The target is a bacterial CYTH domain-containing protein.

Target sequence: MPNIEIKAHCPDLANATVIAKHVATKHLGMDHQIDTYFRTPNGRLKLRESSLSGAMLIPYIRSNISGPKKSDYALLRTDDPALSKRLLSEILGIETIVEKHRDIYLAGNVRIHLDNVKGLGTFMEFEAVYQNMDDESTEHKKVHELIKTFGLQEADLIQGSYRELSTATTTS

Starting nanobody, numbered sequentially along the chain: QLQLVESGGGLVQAGGSMRLSCAASRNIFLLPMGWHRQAPGKQRELVAKIFLFHIRYADSVKGRFTISRDNTKNTVYLQMNSLKVEDTAVYYCAAHDYSGIEDYWGQGTQVTVSS

Modelled complex:
Amino acid sequence: MPNIEIKAHCPDLANATVIAKHVATKHLGMDHQIDTYFRTPNGRLKLRESSLSGAMLIPYIRSNISGPKKSDYALLRTDDPALSKRLLSEILGIETIVEKHRDIYLAGNVRIHLDNVKGLGTFMEFEAVYQNMDDESTEHKKVHELIKTFGLQEADLIQGSYRELSTATTTS
Amino acid sequence: QLQLVESGGGLVQAGGSMRLSCAASRNIFLLPMGWHRQAPGKQRELVAKIFLFHIRYADSVKGRFTISRDNTKNTVYLQMNSLKVEDTAVYYCAAHDYSGIEDYWGQGTQVTVSS
Repeated sequence: MPNIEIKAHCPDLANATVIAKHVATKHLGMDHQIDTYFRTPNGRLKLRESSLSGAMLIPYIRSNISGPKKSDYALLRTDDPALSKRLLSEILGIETIVEKHRDIYLAGNVRIHLDNVKGLGTFMEFEAVYQNMDDESTEHKKVHELIKTFGLQEADLIQGSYRELSTATTTS
Repeated sequence: QLQLVESGGGLVQAGGSMRLSCAASRNIFLLPMGWHRQAPGKQRELVAKIFLFHIRYADSVKGRFTISRDNTKNTVYLQMNSLKVEDTAVYYCAAHDYSGIEDYWGQGTQVTVSS
């Protein structure tokens, strides 16, 4: 399904939390997430350990490097996450680990994430998922209004994943 | 009131490249912006759209055209590579007001691709 997603630096999570509570229709709670990214010759493979949803192994392929793209991925539950983590770490090696505490709010269909990412700092995300392309304009409006409500500026916005941010200094 | 002025069109040989520019009279940071085109006798069609970091292309131009934006200049660009005769059209810059009642269009710029 198509979505509109933004990520931003958010140095004042306390203030963002106050704002999120005012705009939210539901509070899903705090999720402690540990994403272990394994080294692979092609694509990506991560194990997500989530305090709210349990552990999942997530293989995915990026389809290209330019323009809009789709990722093919699967969500594979594991009966023994600790064993899977140990074995996959030994077999493949670990590329990076992204650990975060994510406070999750919903404003209608828009997910609001207030993230404390270990070693990287504090961030927020909006994700508006829509089912029909005719709804795109409405979803753009929702994201636009949230950007204004949270007082986000262009300089606050980040392109890229936490994985990419966590490895950026090792590639320069 | 938002005004949009396209430039950069003209005549180009097939296989060539051309860059279109769309200058906006106001800040475009939070505006969905795009390029549309209308070939003779055809309906206007979306070519490319940009909102924040989200970009969409029509299938017919994917891989050949690149939309980009410079918010400090309030300008949106369309880099057109590997041009084909069927790319011949008037190209229009557009911006969408989220109120749903105000769409803004430029006057258009002609792109002609000769064989």

Every structure and outcome here is a computed prediction, and no binding has been measured.

## Variant 1: R56Q

Is binding tighter or looser after R56Q in the nanobody's CDR2?

Prediction: Looser. R56 lies against target M133 and forms a salt bridge with target E136. Glutamine is shorter and uncharged, so it probably forfeits that pairing, though the variant cannot be placed reliably on the target. The starting design remains the template, the best design so far and the basis for the next mutation.

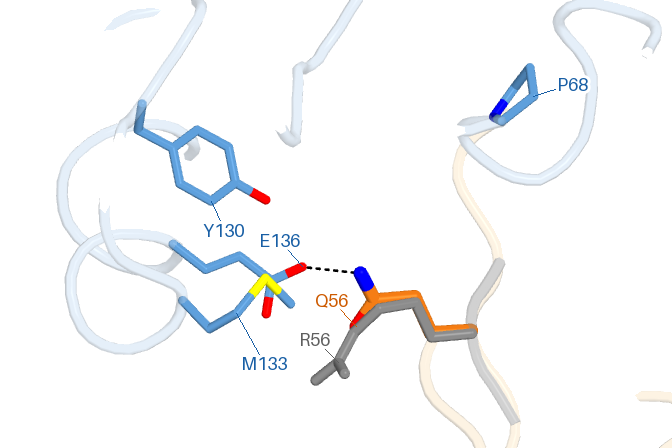
R56Q near target M133 and E136, with the old side chain in gray, the new one in orange and target residues in blue. Dashes in these pictures mark polar contacts in a single prediction; the text follows the consensus of the predictions, so the two can differ.

## Variant 2: F53L

Would F53L be preferred over the template for engaging the target?

Prediction: No, the template binds better. In CDR2, F53 rests on the target loop residues L157, I158 and Q159. Leucine yields no dependable binding geometry, which suggests that a smaller hydrophobic group cannot replace the broad ring.

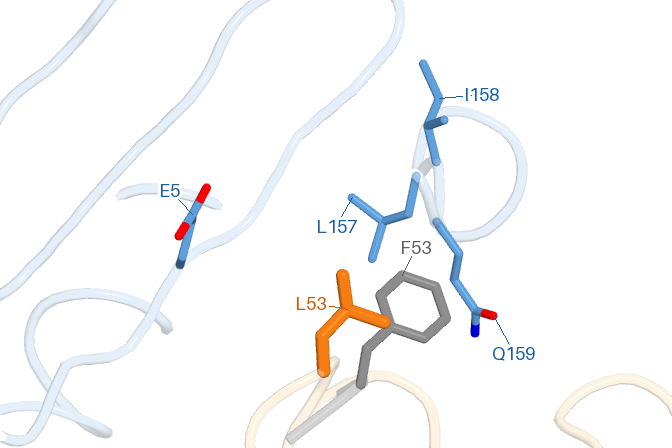
F53L beside target L157, I158 and Q159.

## Variant 3: F29G

Is F29G, in CDR1, a mutation you would regret ordering?

Prediction: Probably, since binding gets worse. F29 lies across target Q153, E154 and L157. Glycine removes the side chain and makes the backbone more flexible, either of which could explain why the modelled complex becomes uncertain.

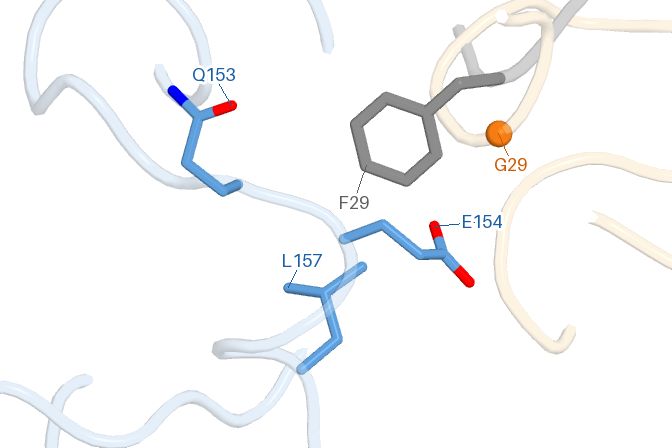
F29G with target Q153, E154 and L157.

## Variant 4: F29R

Is there a binding penalty from F29R?

Prediction: Yes, there is. Arginine could in principle pair with target E154, but no trustworthy arrangement emerges. A flexible, charged chain seems a poor substitute for the ring covering this patch.

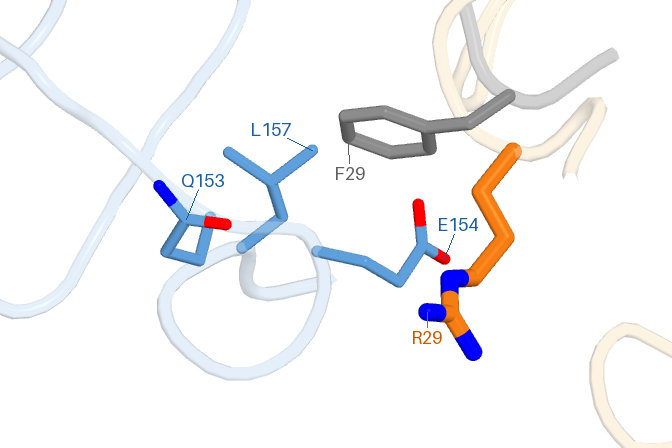
F29R facing target Q153, E154 and L157.

## Variant 5: F29M

Would you keep F29M or drop it?

Prediction: Drop it, because binding suffers. Methionine preserves the hydrophobic character of F29, yet the nanobody's placement is uncertain. The contact with target Q153, E154 and L157 may depend on shape as well as greasiness.

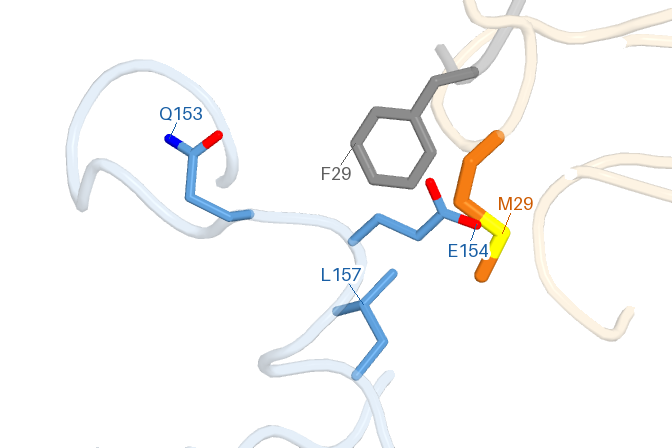
F29M alongside target Q153, E154 and L157.

## Variant 6: H54D

Does H54D, in CDR2, tighten or loosen binding?

Prediction: Neither, really. H54 touches target I4 and E5 and hydrogen-bonds to the E5 backbone. Aspartate keeps the I4 contact and bonds instead to target Y130 and H140, while binder L52 gains contact with target I6. However, the new negative charge sits near target E136, so gains and costs may cancel. The template keeps H54.

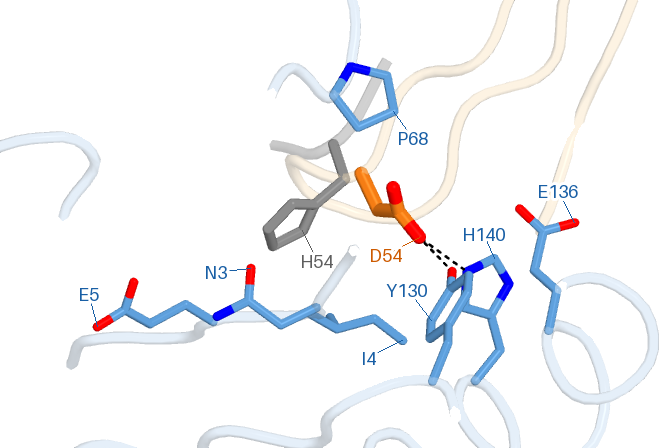
H54D among target I4, E5, Y130, E136 and H140.

## Variant 7: F29V

Does F29V engage the target better than the template does?

Prediction: No, the template is the stronger binder. Valine is short and branches close to the backbone, so it probably cannot span target Q153, E154 and L157 as phenylalanine does. The modelled complex is too uncertain to confirm this.

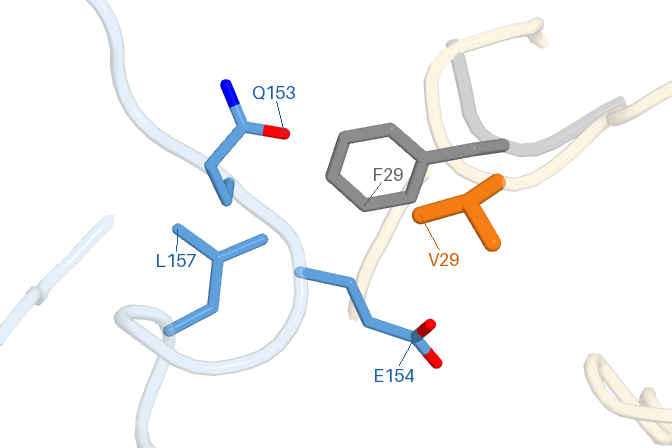
F29V next to target Q153, E154 and L157.

## Variant 8: F29W

Would you regret ordering F29W?

Prediction: No, it improves binding. Like phenylalanine, tryptophan meets target Q153, E154 and L157, and its larger ring system plausibly covers them more fully. A preference for an aromatic face would also fit the results with glycine, arginine, methionine and valine. Although binder H54 loses its hydrogen bond to the target E5 backbone, W29 joins the template.

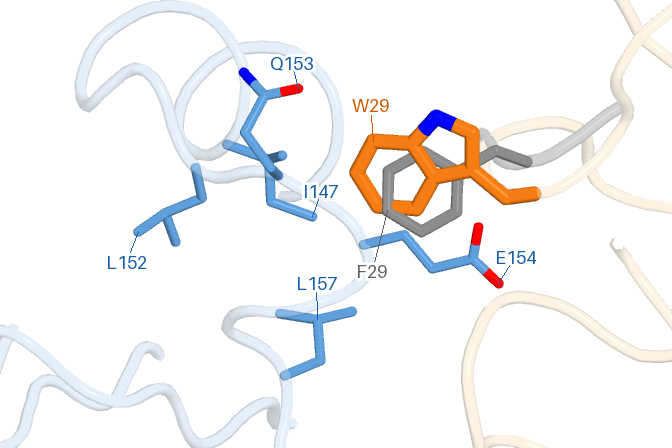
F29W with target I147, L152, Q153, E154 and L157.

## Variant 9: I101E

Does I101E, in CDR3, carry any binding penalty?

Prediction: None, and it brings a large bonus. I101 makes no lasting contact with the target, whereas glutamate forms a salt bridge with K141 on a target helix. The bond from binder H54 to the target E5 backbone also returns. Giving an idle position a complementary charge likely explains much of the gain. The template now carries F29W/I101E.

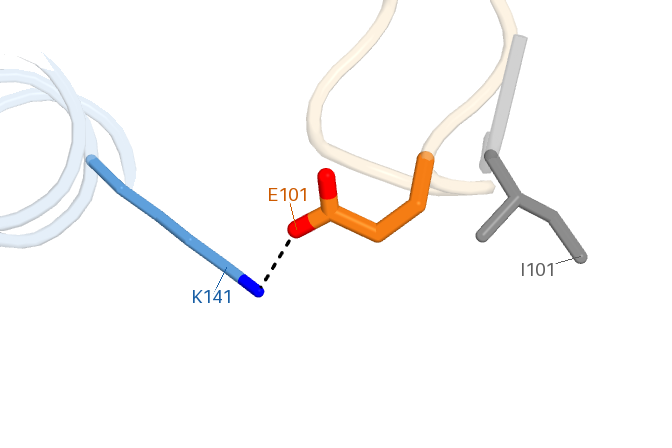
I101E opposite target K141.

## Variant 10: R56E

Should R56E be kept or dropped?

Prediction: Dropped, as binding weakens. The salt bridge to target E136 and the contact with target M133 give way to neighboring negative charges, which presumably repel. Binder H54 also loses its bond to the target E5 backbone.

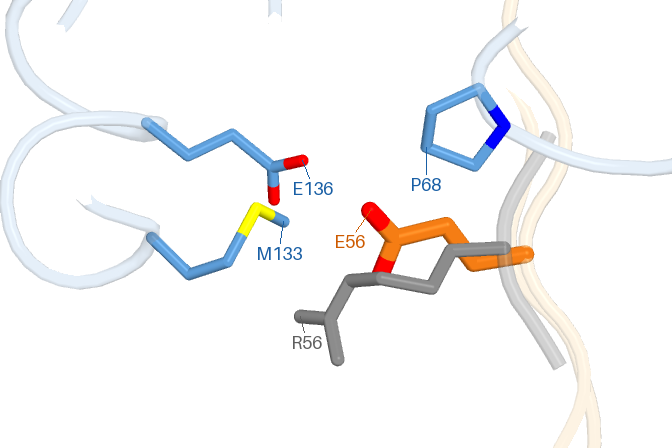
R56E near target P68, M133 and E136.

## Variant 11: R56K

Is the grip tighter or looser with R56K?

Prediction: Looser. Lysine still leans on target M133 but loses the salt bridge to target E136. Positive charge alone appears insufficient, perhaps because the pairing needs arginine's reach and its broad, hydrogen-bonding tip.

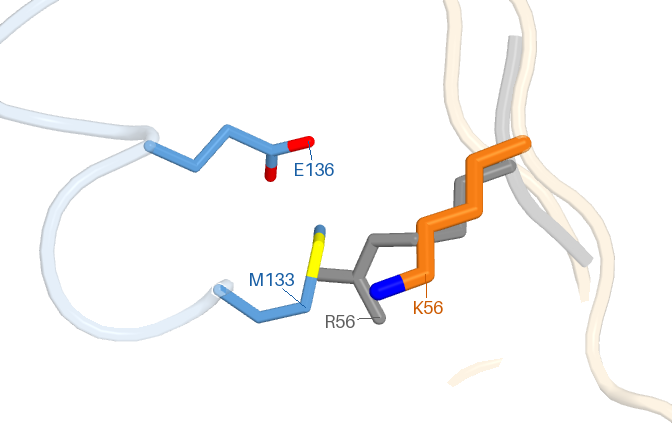
R56K beside target M133 and E136.

## Variant 12: W29R

Would you choose W29R over the template?

Prediction: No, the template binds far better. In the current template, W29 covers target I147 as well as Q153, E154 and L157. With arginine, no convincing bound position is found. This echoes F29R and suggests that binder E101 cannot make up for a missing ring.

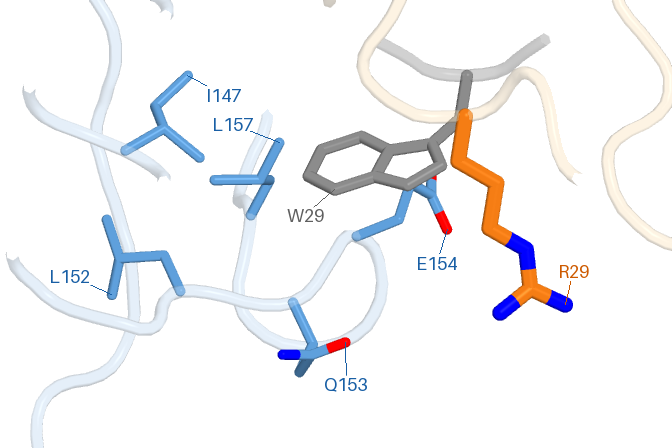
W29R facing target I147, Q153, E154 and L157.

## Variant 13: H54F

Would ordering H54F be cause for regret?

Prediction: Probably, because binding declines. Phenylalanine touches target I4, I6 and H140 but gives up histidine's hydrogen bond to the target E5 backbone. Elsewhere, binder F51 loses contact with target I4, while binder L30 gains contact with target K148. Since aspartate is tolerated in the earlier template, this site may favor a side chain that can hydrogen-bond.

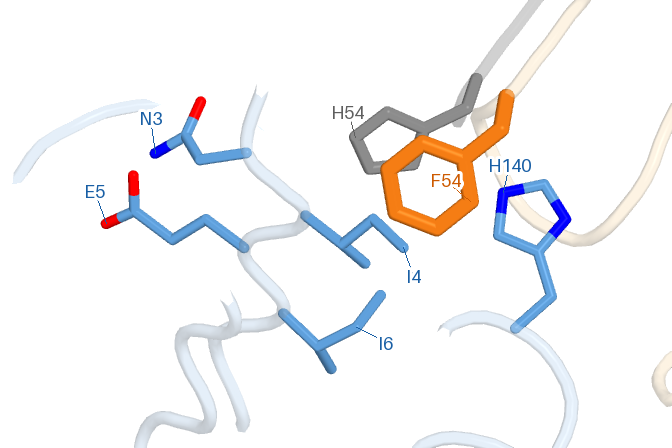
H54F among target I4, E5, I6 and H140.

## Variant 14: R56P

Does R56P cost anything in binding?

Prediction: Yes, a great deal. Proline only grazes target M133 and E136, and the salt bridge is gone. Binder F51 also parts from target I4, and binder H54 and S99 lose their hydrogen bonds to target E5 and K148, respectively. Such widespread losses suggest that proline's constrained backbone shifts how the nanobody sits.

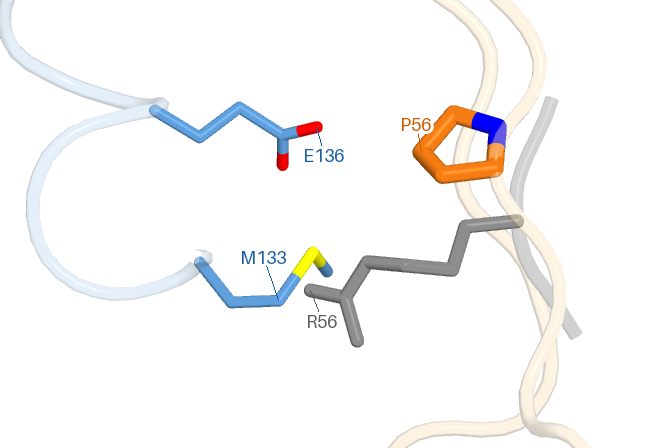
R56P with target M133 and E136.

## Variant 15: P32E

Is P32E, in CDR1, one to keep or to drop?

Prediction: Keep it, since binding improves. P32 has no consistent partner, while glutamate hydrogen-bonds to target H140. In CDR3, Y98 gains contact with target S137, and E101 settles against target K141. These gains apparently outweigh placing another negative charge near target E136. The template becomes F29W/P32E/I101E.

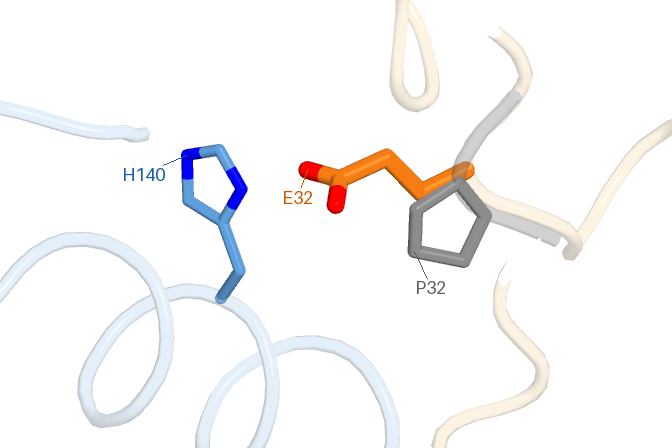
P32E next to target H140.

## Variant 16: Y98F

Does binding get tighter or looser after Y98F in CDR3?

Prediction: It stays about the same. Phenylalanine keeps the contacts with target H140, K141 and H144, but the contact with target S137 and a backbone hydrogen bond to K141 disappear. The ring therefore seems to matter more than the hydroxyl. The template retains Y98.

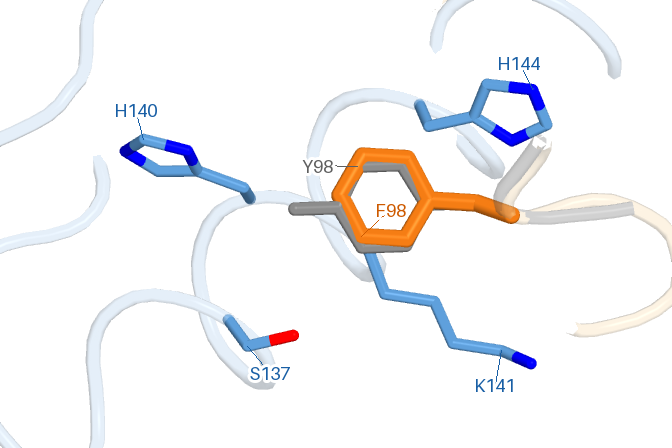
Y98F alongside target S137, H140, K141 and H144.

## Variant 17: L30I

Is L30I, in CDR1, preferable to the template?

Prediction: No, neither binds better. Leucine nestles against H144, I147 and K148 on the target helix. Isoleucine keeps H144 and I147 but misses K148, and its similar hydrophobic bulk appears sufficient. L30 stays.

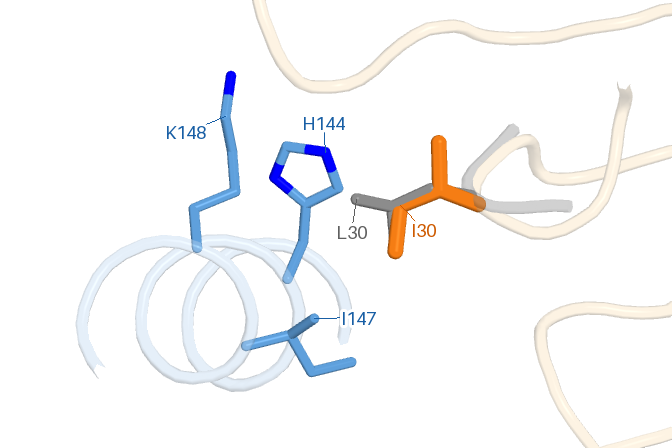
L30I near target H144, I147 and K148.

## The resulting design

The best design overall is F29W/P32E/I101E. It is predicted to bind far better than the starting nanobody, and its interface is modelled with confidence.

Final sequence: QLQLVESGGGLVQAGGSMRLSCAASRNIWLLEMGWHRQAPGKQRELVAKIFLFHIRYADSVKGRFTISRDNTKNTVYLQMNSLKVEDTAVYYCAAHDYSGEEDYWGQGTQVTVSS

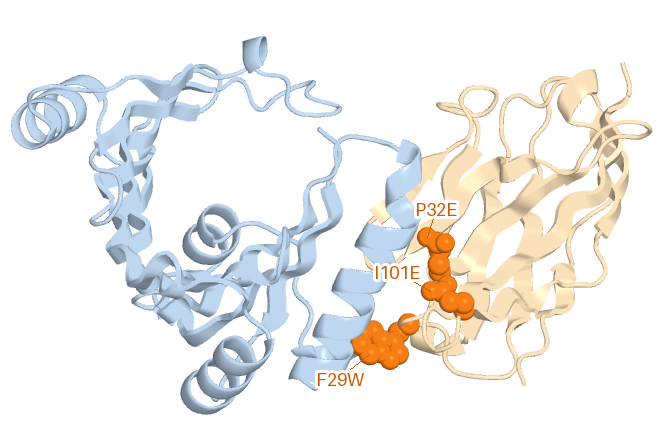
The whole final complex, with the target in pale blue, the binder in pale orange and the F29W/P32E/I101E side chains as orange spheres.

## What this target wants

The predictions favor aromatic rings against the target stretch from Q153 to Q159. Tryptophan is the best residue tried at binder position 29, and phenylalanine beats leucine at 53. Along the target helix, either tyrosine or phenylalanine serves at binder position 98, and either leucine or isoleucine at 30.

They also favor well-placed polar partners: binder R56 for target E136, binder E101 for target K141, and binder E32 for target H140. Binder position 54 accepts histidine or aspartate. Binder K49, F51, L52, N71 and S99 contact the target too, but their preferences are untested.

For predicted affinity, avoid nonaromatic replacements at binder position 29, leucine at 53 and phenylalanine at 54. Leave R56 in place, since glutamine, glutamate and even lysine are expected to weaken binding, and proline to weaken it greatly.